Reading a nanobody interface, one replacement at a time

The target is the glutathione S-transferase C-terminal domain-containing protein from a Verrucomicrobiota bacterium, and the binder is a nanobody. Residues are numbered sequentially along each chain.

Target sequence: MQSILWRFLESEVEGYGFKLNDIYWQELVPKSEWWAFMRHKERKFGRGCLGLWREQQPQLLEGLARSLLPFEEMLTGHAFLLGERPRFVDFDLHGMLGNFLYSGHYALPAAHCKLKDWHVRMGGVKPVRSQ
Starting nanobody, the first parent: QVQLVESGGGSVQAGGSLRLSCAASGYTFSIYAMGWFRQAPGKEREGVAALRSNTGRTYYADSVKGRFTVSLDNAKNTVYLQMNSLKPEDTALYYCAAGDFFVPGAGWRGAMDYWGQGTQVTVSA

The two are predicted to dock like this:
């Protein structure tokens, strides 16, 4: 169960989330580092990737919201993703959503009410490892 | 750009301990993983331990499980490797590494984009 969730989190949730966060790179990266940041991203993800992700922002947001639906459903009748206490997958998702929310420009999808309540609960749980 | 500076290497007798440190600077908000790799003379570089900075999840090579501990101080952007019960086969040049996104299916060993210069660890019998 958890290994399938990890692969999904890495490919879908983190995949959409990092691009959405990177759209605001000019606010997040010191100006003296802009060229190095852009060059690194373009070498890794292709020329013009930051501009393309900005153009695709609505589709990336929709993709993220869709990727989070299984986790919304898992919270039906449960305080945490796999039951009544947090497991590794809860910390994984919480950390990945932290990256997505980091710029201050996004909120969790409005339709995912259980996920929003879960996110508040996770904010009250102390991480086992440093974050 | 992201820079990684290792410290804490040295010589120690078998059974001893060392603690490596690696400080990251530059645009660290995009760094999702940090870790340690090593290369012994005549061998390929291998992954030792890594940590996801966003989730706290840790990974270890089988050869070091139970002996080595990776940890992160987010406030200082510094990753540590506590190495206990050291063996002569742990002798190697140890590299700090960092990455901004895990490639799906590649695992923690394939995720690194930035590399330090390395710090030598020598374990004598």
């Amino acid at each position: 169960m958890q290994s399938i969730l990890w692969r999904f989190l890495e490919s879908e949730v983190e995949g959409y989330g990092f691009k959405l966060n990177d759209i605001y790179w000019q606010e997040l990266v010191p100006k003296s580092e802009w060229w190095a940041f852009m060059r690194h991203k373009e070498r890794k993800f292709g020329r013009g990737c930051l501009g393309l992700w900005r153009e695709q922002q609505p589709q990336l947001l929709e993709g993220l919201a869709r990727s989070l639906l299984p986790f919304e459903e898992m919270l039906t009748g449960h305080a945490f993703l796999l039951g009544e206490r947090p497991r590794f997958v809860d910390f994984d998702l919480h950390g990945m959503l932290g990256n997505f929310l980091y710029s201050g420009h996004y909120a969790l999808p409005a339709a995912h009410c259980k996920l929003k309540d879960w996110h508040v609960r996770m904010g009250g749980v102390k991480p086992v490892r440093s974050q | 750009q992201v820079q990684l500076v290792e410290s804490g290497g040295g010589s120690v007798q078998a059974g001893g301990s060392l603690r490596l440190s690696c400080a990251a600077s530059g645009y660290t908000f995009s760094i999702y993983a940090m870790g340690w790799f090593r290369q012994a003379p005549g061998k390929e570089r291998e992954g030792v331990a890594a940590l996801r900075s966003n989730t706290g999840r840790t990974y270890y090579a089988d050869s070091v499980k139970g002996r080595f501990t990776v940890s992160l101080d987010n406030a200082k952007n510094t990753v540590y490797l506590q190495m206990n019960s050291l063996k002569p086969e742990d002798t190697a040049l140890y590299y700090c590494a960092a990455g901004d996104f895990f490639v799906p299916g590649a695992g923690w060993r394939g995720a690194m984009d930035y590399w330090g210069q390395g710090t030598q660890v020598t374990v004598s019998a």

Every structure and every effect described here is inferred from a structure prediction model's view of the interface, not measured at the bench.

1. The first variant carries four replacements. In CDR1, Y27F alters a tyrosine that packs on the target's V29, E33, A36 and F37. In CDR2, N54H alters an asparagine that hydrogen-bonds to E14 and N99. In CDR3, D100N alters an aspartate that hydrogen-bonds to H40 and forms salt bridges with K41 and K44, and F101L alters a phenylalanine resting on E14, G15 and F18. Compared with the parent, does this variant improve binding to the target? No, predicted binding declines sharply, and the parent stays. The model no longer settles on a pose, so there are no new contacts to read. D100N gives up the negative charge that faces two lysines, which may contribute, but four replacements together leave the blame shared.

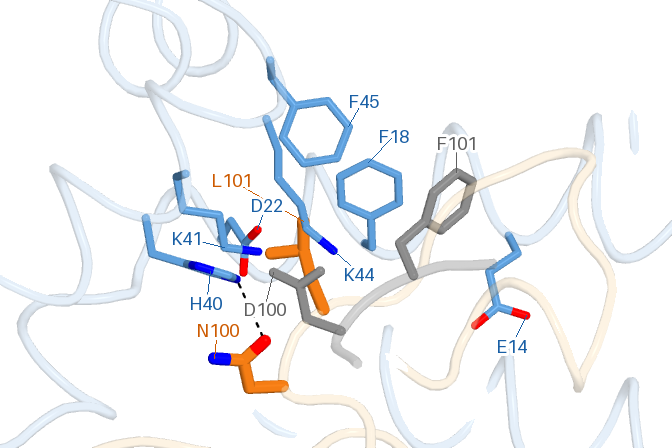
Close-up of F101L and D100N near the target's E14, F18, H40, K41 and K44, with the old side chains gray, the new ones orange and the target's residues blue. In every panel, a dashed line is a polar contact in that particular model; the text follows the consensus of the predictions, so the two can differ.

2. Two CDR3 positions change next: F102I, where the phenylalanine has only a slight contact with the target's E10, and Y114D, where the tyrosine hydrogen-bonds to H40 and packs against it. After F102I and Y114D, how well does this binder bind? Probably much less well than before, so the parent is kept. Again the binder has no dependable placement. Aspartate has no aromatic ring to lay against H40, which is a plausible part of the loss, though F102I is not tested apart from it.

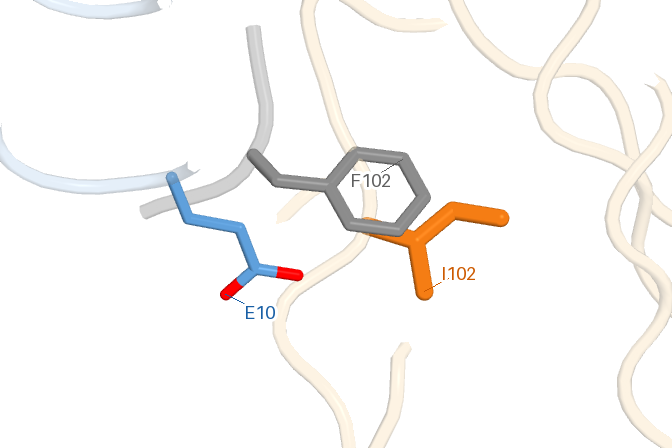
Close-up of F102I beside the target's E10, with the variant laid onto the earlier design's pose.

3. This variant combines F29Y and S30G in CDR1, R52K in CDR2 and Y114F in CDR3. In the parent, F29 packs on the target's L28, V29, F37 and Y102, S30 lightly meets F37 and K41, R52 forms salt bridges with E10 and E14, and Y114 hydrogen-bonds to H40 and packs on it. Is this variant a stronger binder than the parent? Yes, it is predicted to be stronger, and it becomes the new parent. Y29 keeps all of F29's packing and adds hydrogen bonds to N21 and D22, including one to D22's backbone. K52 keeps only the E14 salt bridge, F114 keeps only the packing on H40, G30 has no lasting contact, and Y32 loses its packing on E14 and F18. The likeliest gain is the polar group that tyrosine brings to N21 and D22, but the four replacements are not separated.

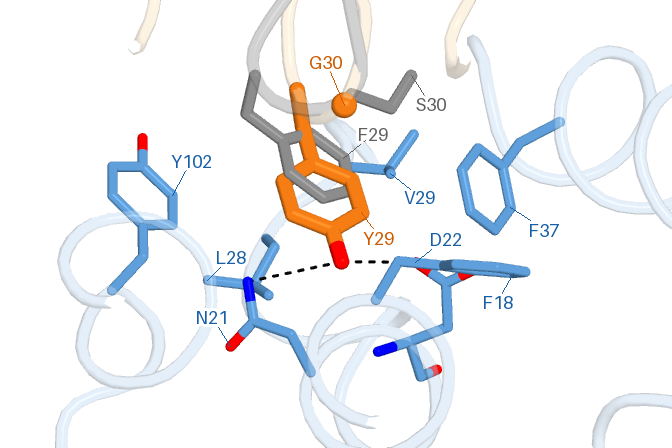
Close-up of F29Y and S30G near the target's N21, D22, L28, V29, F37 and Y102.

4. V103G and G110D both fall in CDR3, at places that do little in the parent: V103 lightly brushes the target's K44, and G110 meets nothing. Would V103G with G110D disrupt binding to the target? No, predicted binding looks undisturbed, about level with the parent, which is kept. Neither G103 nor D110 forms a lasting contact. That fits two positions at the margin of the interface, where little was at stake.

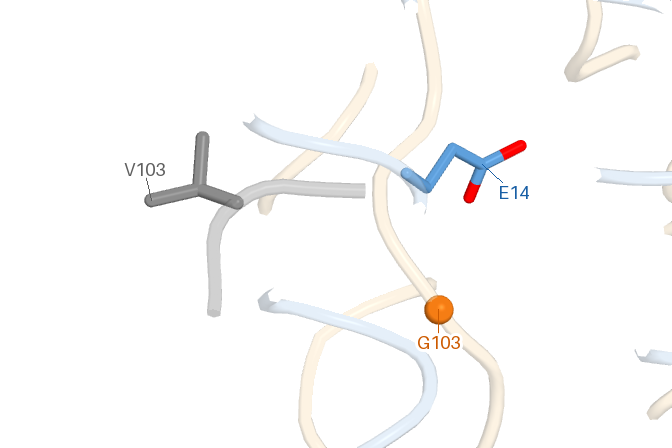
Close-up of V103G near the target's E14, with the old binder laid onto the new pose.

5. Y29L returns to the CDR1 tyrosine that hydrogen-bonds to the target's N21 and D22 and packs on L28, V29, F37 and Y102. N54Q changes the CDR2 asparagine that packs on G95 and N99. Compared with the parent, does the variant with both replacements improve binding? No, predicted binding declines by a wide margin, and the parent stays. L29 still packs on L28, V29 and F37 and adds W25, but its hydrogen bonds are gone. Q54 keeps the same packing partners as N54. Leucine's side chain cannot hydrogen-bond, so position 29 looks the more likely source of the loss, although the pair is not split.

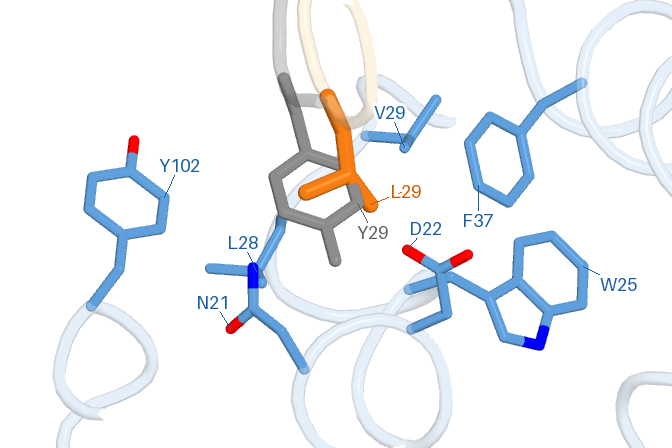
Close-up of Y29L near the target's N21, D22, W25, L28, V29, F37 and Y102.

6. Y59W changes a CDR2 tyrosine that grazes the target's W6. D113L changes a CDR3 aspartate that packs on H40 and K44 and forms a salt bridge with K44. After Y59W and D113L, how well does this binder bind? Probably far less well than before, and the parent remains. The variant has no reliable pose to inspect. Leucine carries no charge to pair with K44, which may explain part of the drop, with Y59W's share unknown.

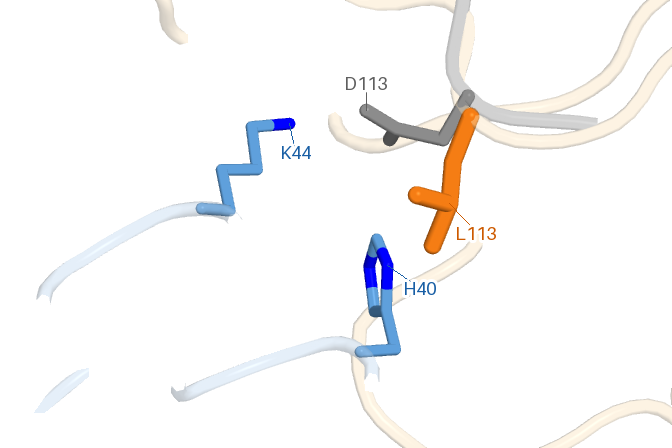
Close-up of D113L near the target's H40 and K44, with the variant laid onto the earlier design's pose.

7. N54S shortens the CDR2 side chain that packs on the target's G95 and N99, and F114R replaces the CDR3 ring that packs on H40. Is the N54S and F114R variant a stronger binder than the parent? No, it is predicted to be much weaker, so the parent carries on. The model cannot place this binder with confidence either. Arginine brings a positive charge to a side of the target that already holds K41 and K44, an unfavorable match that may matter here, though N54S could also contribute.

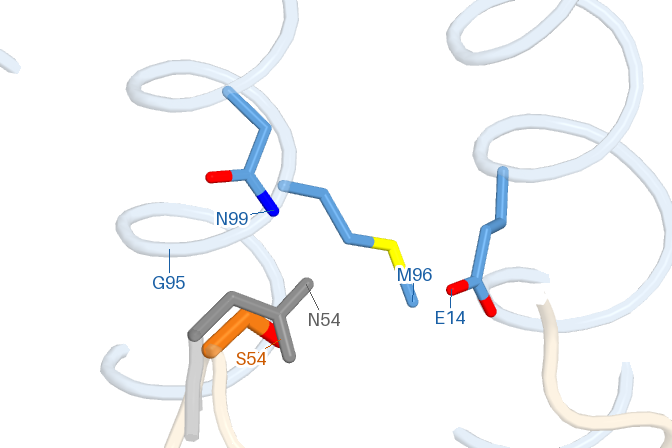
Close-up of N54S near the target's E14, G95, M96 and N99.

8. Y29T tries a third side chain in place of the CDR1 tyrosine, with its hydrogen bonds to the target's N21 and D22 and its broad packing. G56W puts a large ring in CDR2, where the glycine only skims R129. Would Y29T with G56W disrupt binding to the target? Yes, binding is predicted to be badly disrupted, and the parent stays. T29 packs only on L28 and V29 and hydrogen-bonds to L28's backbone, while W56 gains packing on P127. Threonine is small and has no ring, so it probably covers too little of the surface that tyrosine fills. G56W may play a part as well.

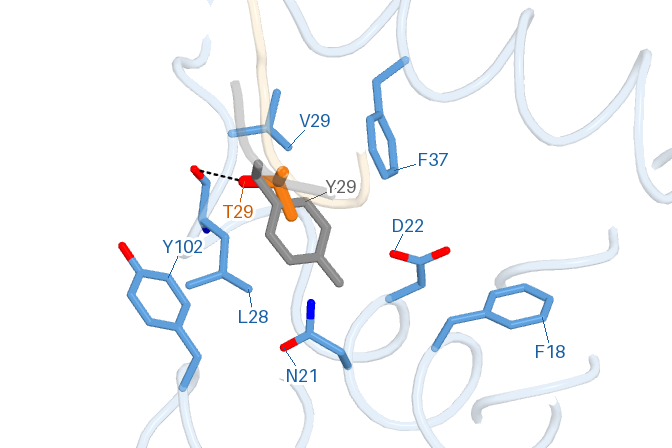
Close-up of Y29T near the target's F18, N21, D22, L28, V29, F37 and Y102.

9. Y59Q and D113V revisit two positions. In the parent, Y59 in CDR2 makes slight contact with the target's W6, and D113 in CDR3 packs on H40 and K44 and pairs with K44's charge. Compared with the parent, does this variant improve binding? No, predicted binding declines steeply, and the parent is unchanged. No trustworthy contacts remain to describe. Valine, like leucine, is uncharged and cannot form the salt bridge with K44, a likely but unisolated cause.

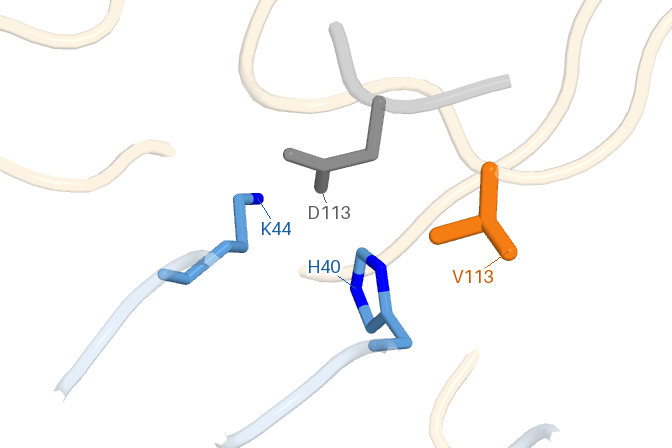
Close-up of D113V near the target's H40 and K44.

10. Four CDR3 replacements come together: D100E, F101L, P104E and A111T. In the parent, D100 hydrogen-bonds to the target's H40, packs on it and forms salt bridges with K41 and K44. F101 packs on E14 and F18, P104 packs on S11, and A111 meets nothing. After these four replacements, how well does this binder bind? Probably less well than before, so the parent is kept. E100 retains the hydrogen bond and both salt bridges but not the packing on H40. L101 still reaches E14 and F18, E104 loses S11, and T111 only grazes K44. The lost packing at 100 and 104 may account for the decline, but the variant cannot say which counts more.

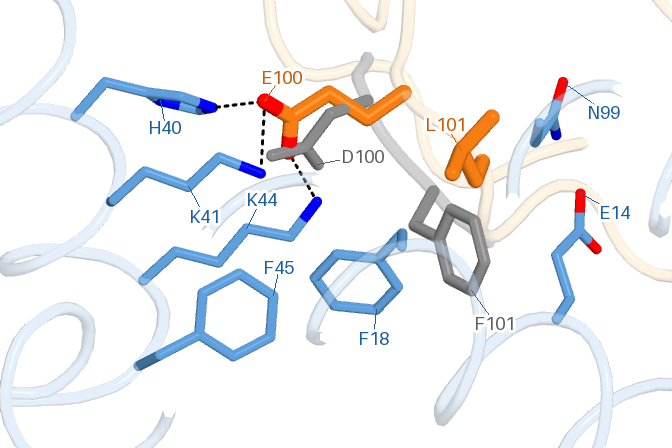
Close-up of D100E and F101L near the target's E14, F18, H40, K41, K44, F45 and N99.

11. F101Y and F114Y each give a CDR3 phenylalanine a hydroxyl group. In the parent, F101 packs on the target's E14 and F18, and F114 packs on H40. Is the F101Y and F114Y variant a stronger binder than the parent? No, it is predicted to be far weaker, and the parent stays. Yet Y101 gains contacts: its side chain hydrogen-bonds to E10's backbone, its own backbone hydrogen-bonds to K44, and it now packs on G15 and F45 too. Y114 still packs on H40, and Y27 trades A36 for P30. These contacts do not explain so large a drop.

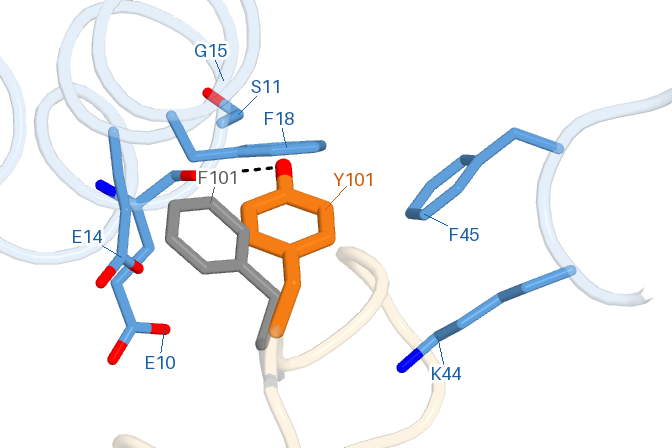
Close-up of F101Y near the target's E10, S11, E14, G15, F18, K44 and F45.

12. G26P stiffens the start of CDR1, where the glycine makes slight contact with the target's E33. R57L replaces a CDR2 arginine that packs on W6 and forms a salt bridge with D92. Would G26P with R57L disrupt binding to the target? Yes, binding is predicted to be severely disrupted, and the parent remains. P26 packs on E33, and L57 packs on F88, F91 and D92. Around them, K52 adds a salt bridge with D92, while Y27 loses A36, Y29 loses Y102 and T55 loses D92. Leucine cannot pair with D92's charge, but since K52 takes up that partner, the contacts explain the drop only in part.

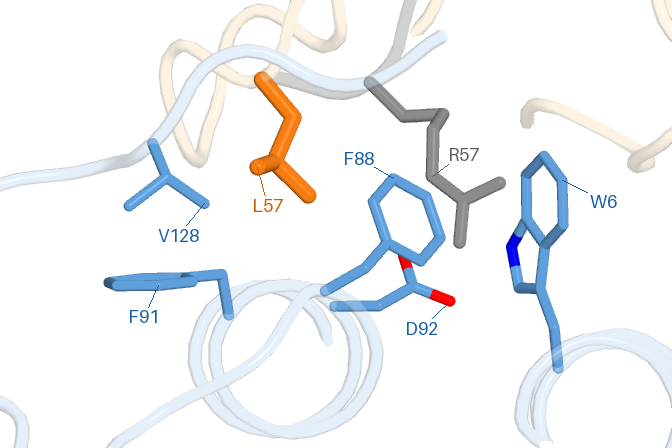
Close-up of R57L near the target's W6, F88, F91, D92 and V128.

13. F101Y appears again, now with A33I in CDR1. F101 packs on the target's E14 and F18, and A33 has no lasting contact. Compared with the parent, does this variant improve binding? Yes, predicted binding improves, and this variant becomes the new parent. I33 still meets nothing on the target. Y101 hydrogen-bonds to E10's backbone through its side chain and to K44 through its backbone, and packs on E14, G15, F18 and F45. Tyrosine probably helps by keeping the ring while adding a polar group. The same replacement fell alongside F114Y, so its companion matters, and A33I may contribute here.

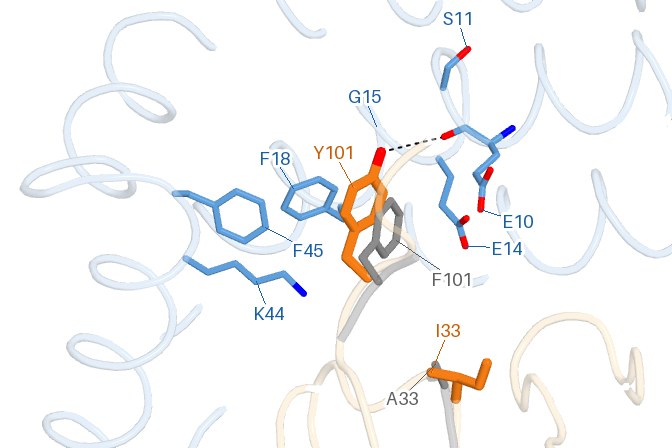
Close-up of F101Y and A33I near the target's E10, S11, E14, G15, F18, K44 and F45.

14. Four positions change: Y27L in CDR1, K52N in CDR2, and F102Y and F114L in CDR3. In the parent, Y27 packs on the target's V29, E33, A36 and F37, K52 forms a salt bridge with E14, F102 packs on W6 and E10, and F114 packs on H40. After these replacements, how well does this binder bind? Probably much less well than before, and the parent stays. The prediction gives no firm pose. Two aromatic rings and a positive charge disappear at once, a reasonable but undivided explanation.

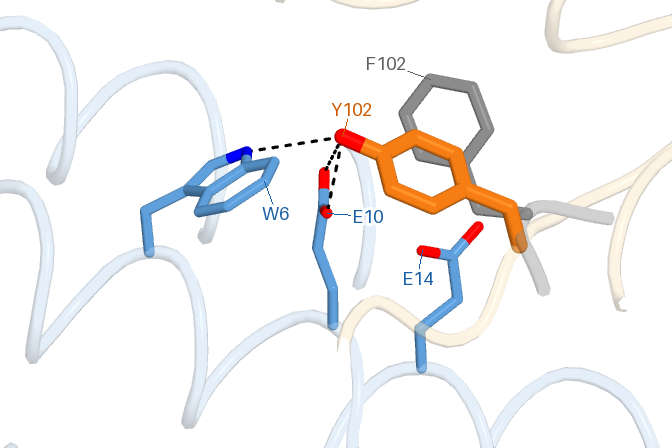
Close-up of F102Y near the target's W6, E10 and E14.

15. G30S puts serine back in CDR1, and G110D returns in CDR3. Neither glycine has a lasting contact with the target in the parent. Is the G30S and G110D variant a stronger binder than the parent? Yes, it is predicted to be stronger, and it becomes the new parent. S30 lightly touches F37 and K41, and D110 meets nothing. Elsewhere, Y32 packs on E14 and F18 and T55 gains M96, while Y29 gives up its hydrogen bonds to N21 and to D22's backbone but still bonds to D22. The contacts shift in both directions, so they do not clearly explain the gain.

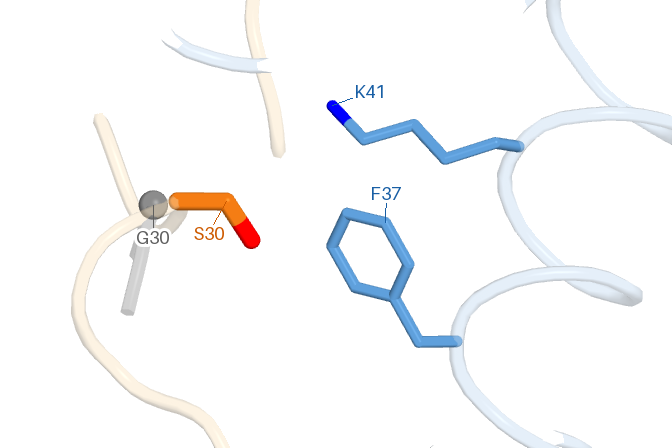
Close-up of G30S near the target's F37 and K41.

16. Y29D replaces the CDR1 tyrosine that hydrogen-bonds to the target's D22 and packs on N21, L28, V29, F37 and Y102. F102H replaces a CDR3 phenylalanine in slight contact with E10 and K44. Would Y29D with F102H disrupt binding to the target? Yes, binding is predicted to be heavily disrupted, and the parent is kept. No confident placement survives. Aspartate loses the ring and sets a negative charge near D22's own, which probably hurts, though F102H is untested alone.

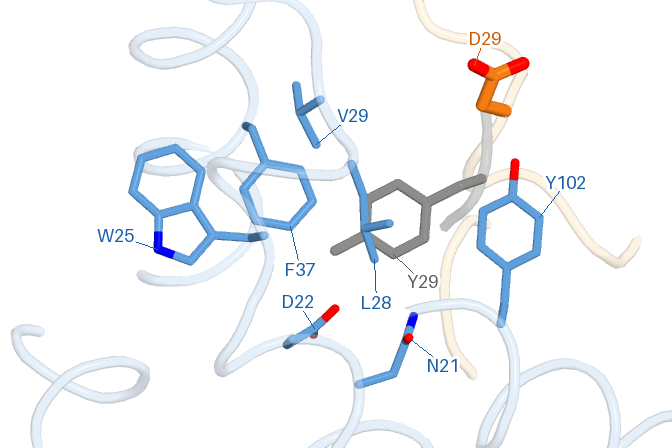
Close-up of Y29D near the target's N21, D22, W25, L28, V29, F37 and Y102.

17. S30N enlarges a CDR1 side chain that lightly touches the target's F37 and K41. D113E lengthens the CDR3 aspartate that packs on H40 and K44 and pairs with K44. Compared with the parent, does this variant improve binding? No, predicted binding declines greatly, and the parent stays. Directly, little looks wrong: N30 hydrogen-bonds to D22 and K41, E113 keeps every contact of D113, and R57 gains a salt bridge with D92. Y29 loses N21, Y32 loses E14 and D100 loses its packing on K44, but these shifts seem too small to explain the result.

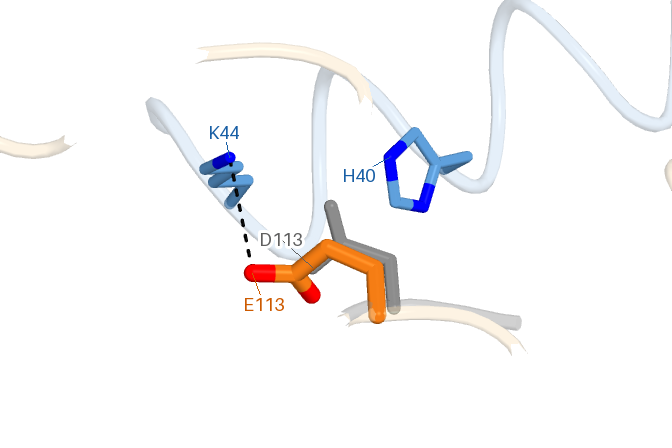
Close-up of D113E near the target's H40 and K44.

18. The replacements here are Y27S and S30R in CDR1, R57V in CDR2 and F114P in CDR3. In the parent, Y27 packs on the target's V29, E33, A36 and F37, S30 lightly touches F37 and K41, R57 packs on W6, and F114 packs on H40. After these four replacements, how well does this binder bind? Probably far less well than before, so the parent stands. The model finds no pose it can trust. Serine and proline remove two aromatic rings that pack on the target, a likely contributor among four.

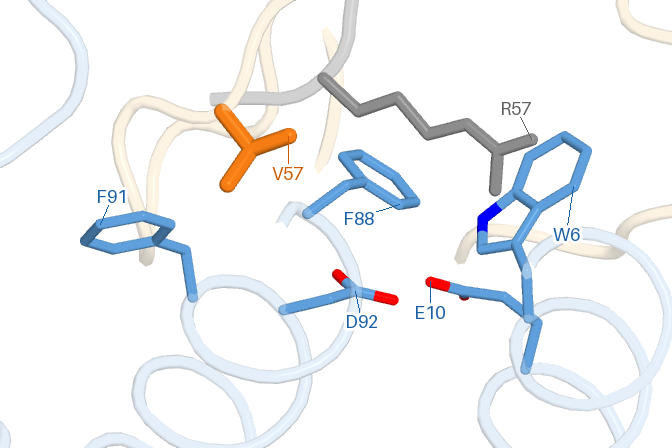
Close-up of R57V near the target's W6, E10, F88, F91 and D92.

The best design overall is the variant from paragraph 15, predicted to bind far better than the starting nanobody. It differs from the start by F29Y, A33I, R52K, F101Y, G110D and Y114F.

Final nanobody: QVQLVESGGGSVQAGGSLRLSCAASGYTYSIYIMGWFRQAPGKEREGVAALKSNTGRTYYADSVKGRFTVSLDNAKNTVYLQMNSLKPEDTALYYCAAGDYFVPGAGWRDAMDFWGQGTQVTVSA

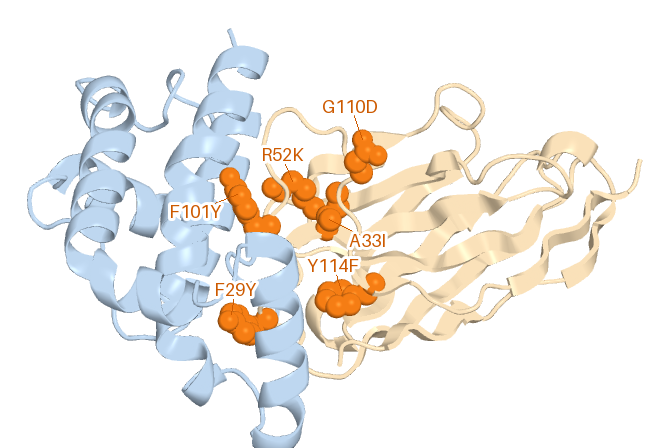
The whole final complex, with the target pale blue, the binder pale orange and the side chains that differ from the start shown as orange spheres.

What does this target want from a binder? The predictions favor tyrosine at binder position 29, where a ring packs on L28, V29 and F37 and a polar group reaches D22; leucine, threonine and aspartate all fall there, each with a companion. They favor tyrosine at 101 too, though it rises in one pairing and falls in another.

Facing H40, K41 and K44, the binder does best with acids at 100 and 113. Aspartate is the safer choice at both, since even glutamate sits in variants that fall. At 114, phenylalanine against H40 is favored; tyrosine, leucine, proline and charged side chains all appear in weaker variants. On the acidic side, a positive charge at 52 suits E14, and arginine at 57 is best kept near W6 and D92.

Y27 and N54 are also best left alone, because every replacement tried there falls, always in company. Position 30 seems to prefer something small, while 103 and 110 tolerate change. Above all, the predictions advise against losing aromatic rings at 27, 29 and 114, removing the acids that face the lysines, or adding positive charge beside them. Most replacements were tested together, so these remain leanings rather than rules, and whether any of these designs truly binds is unknown.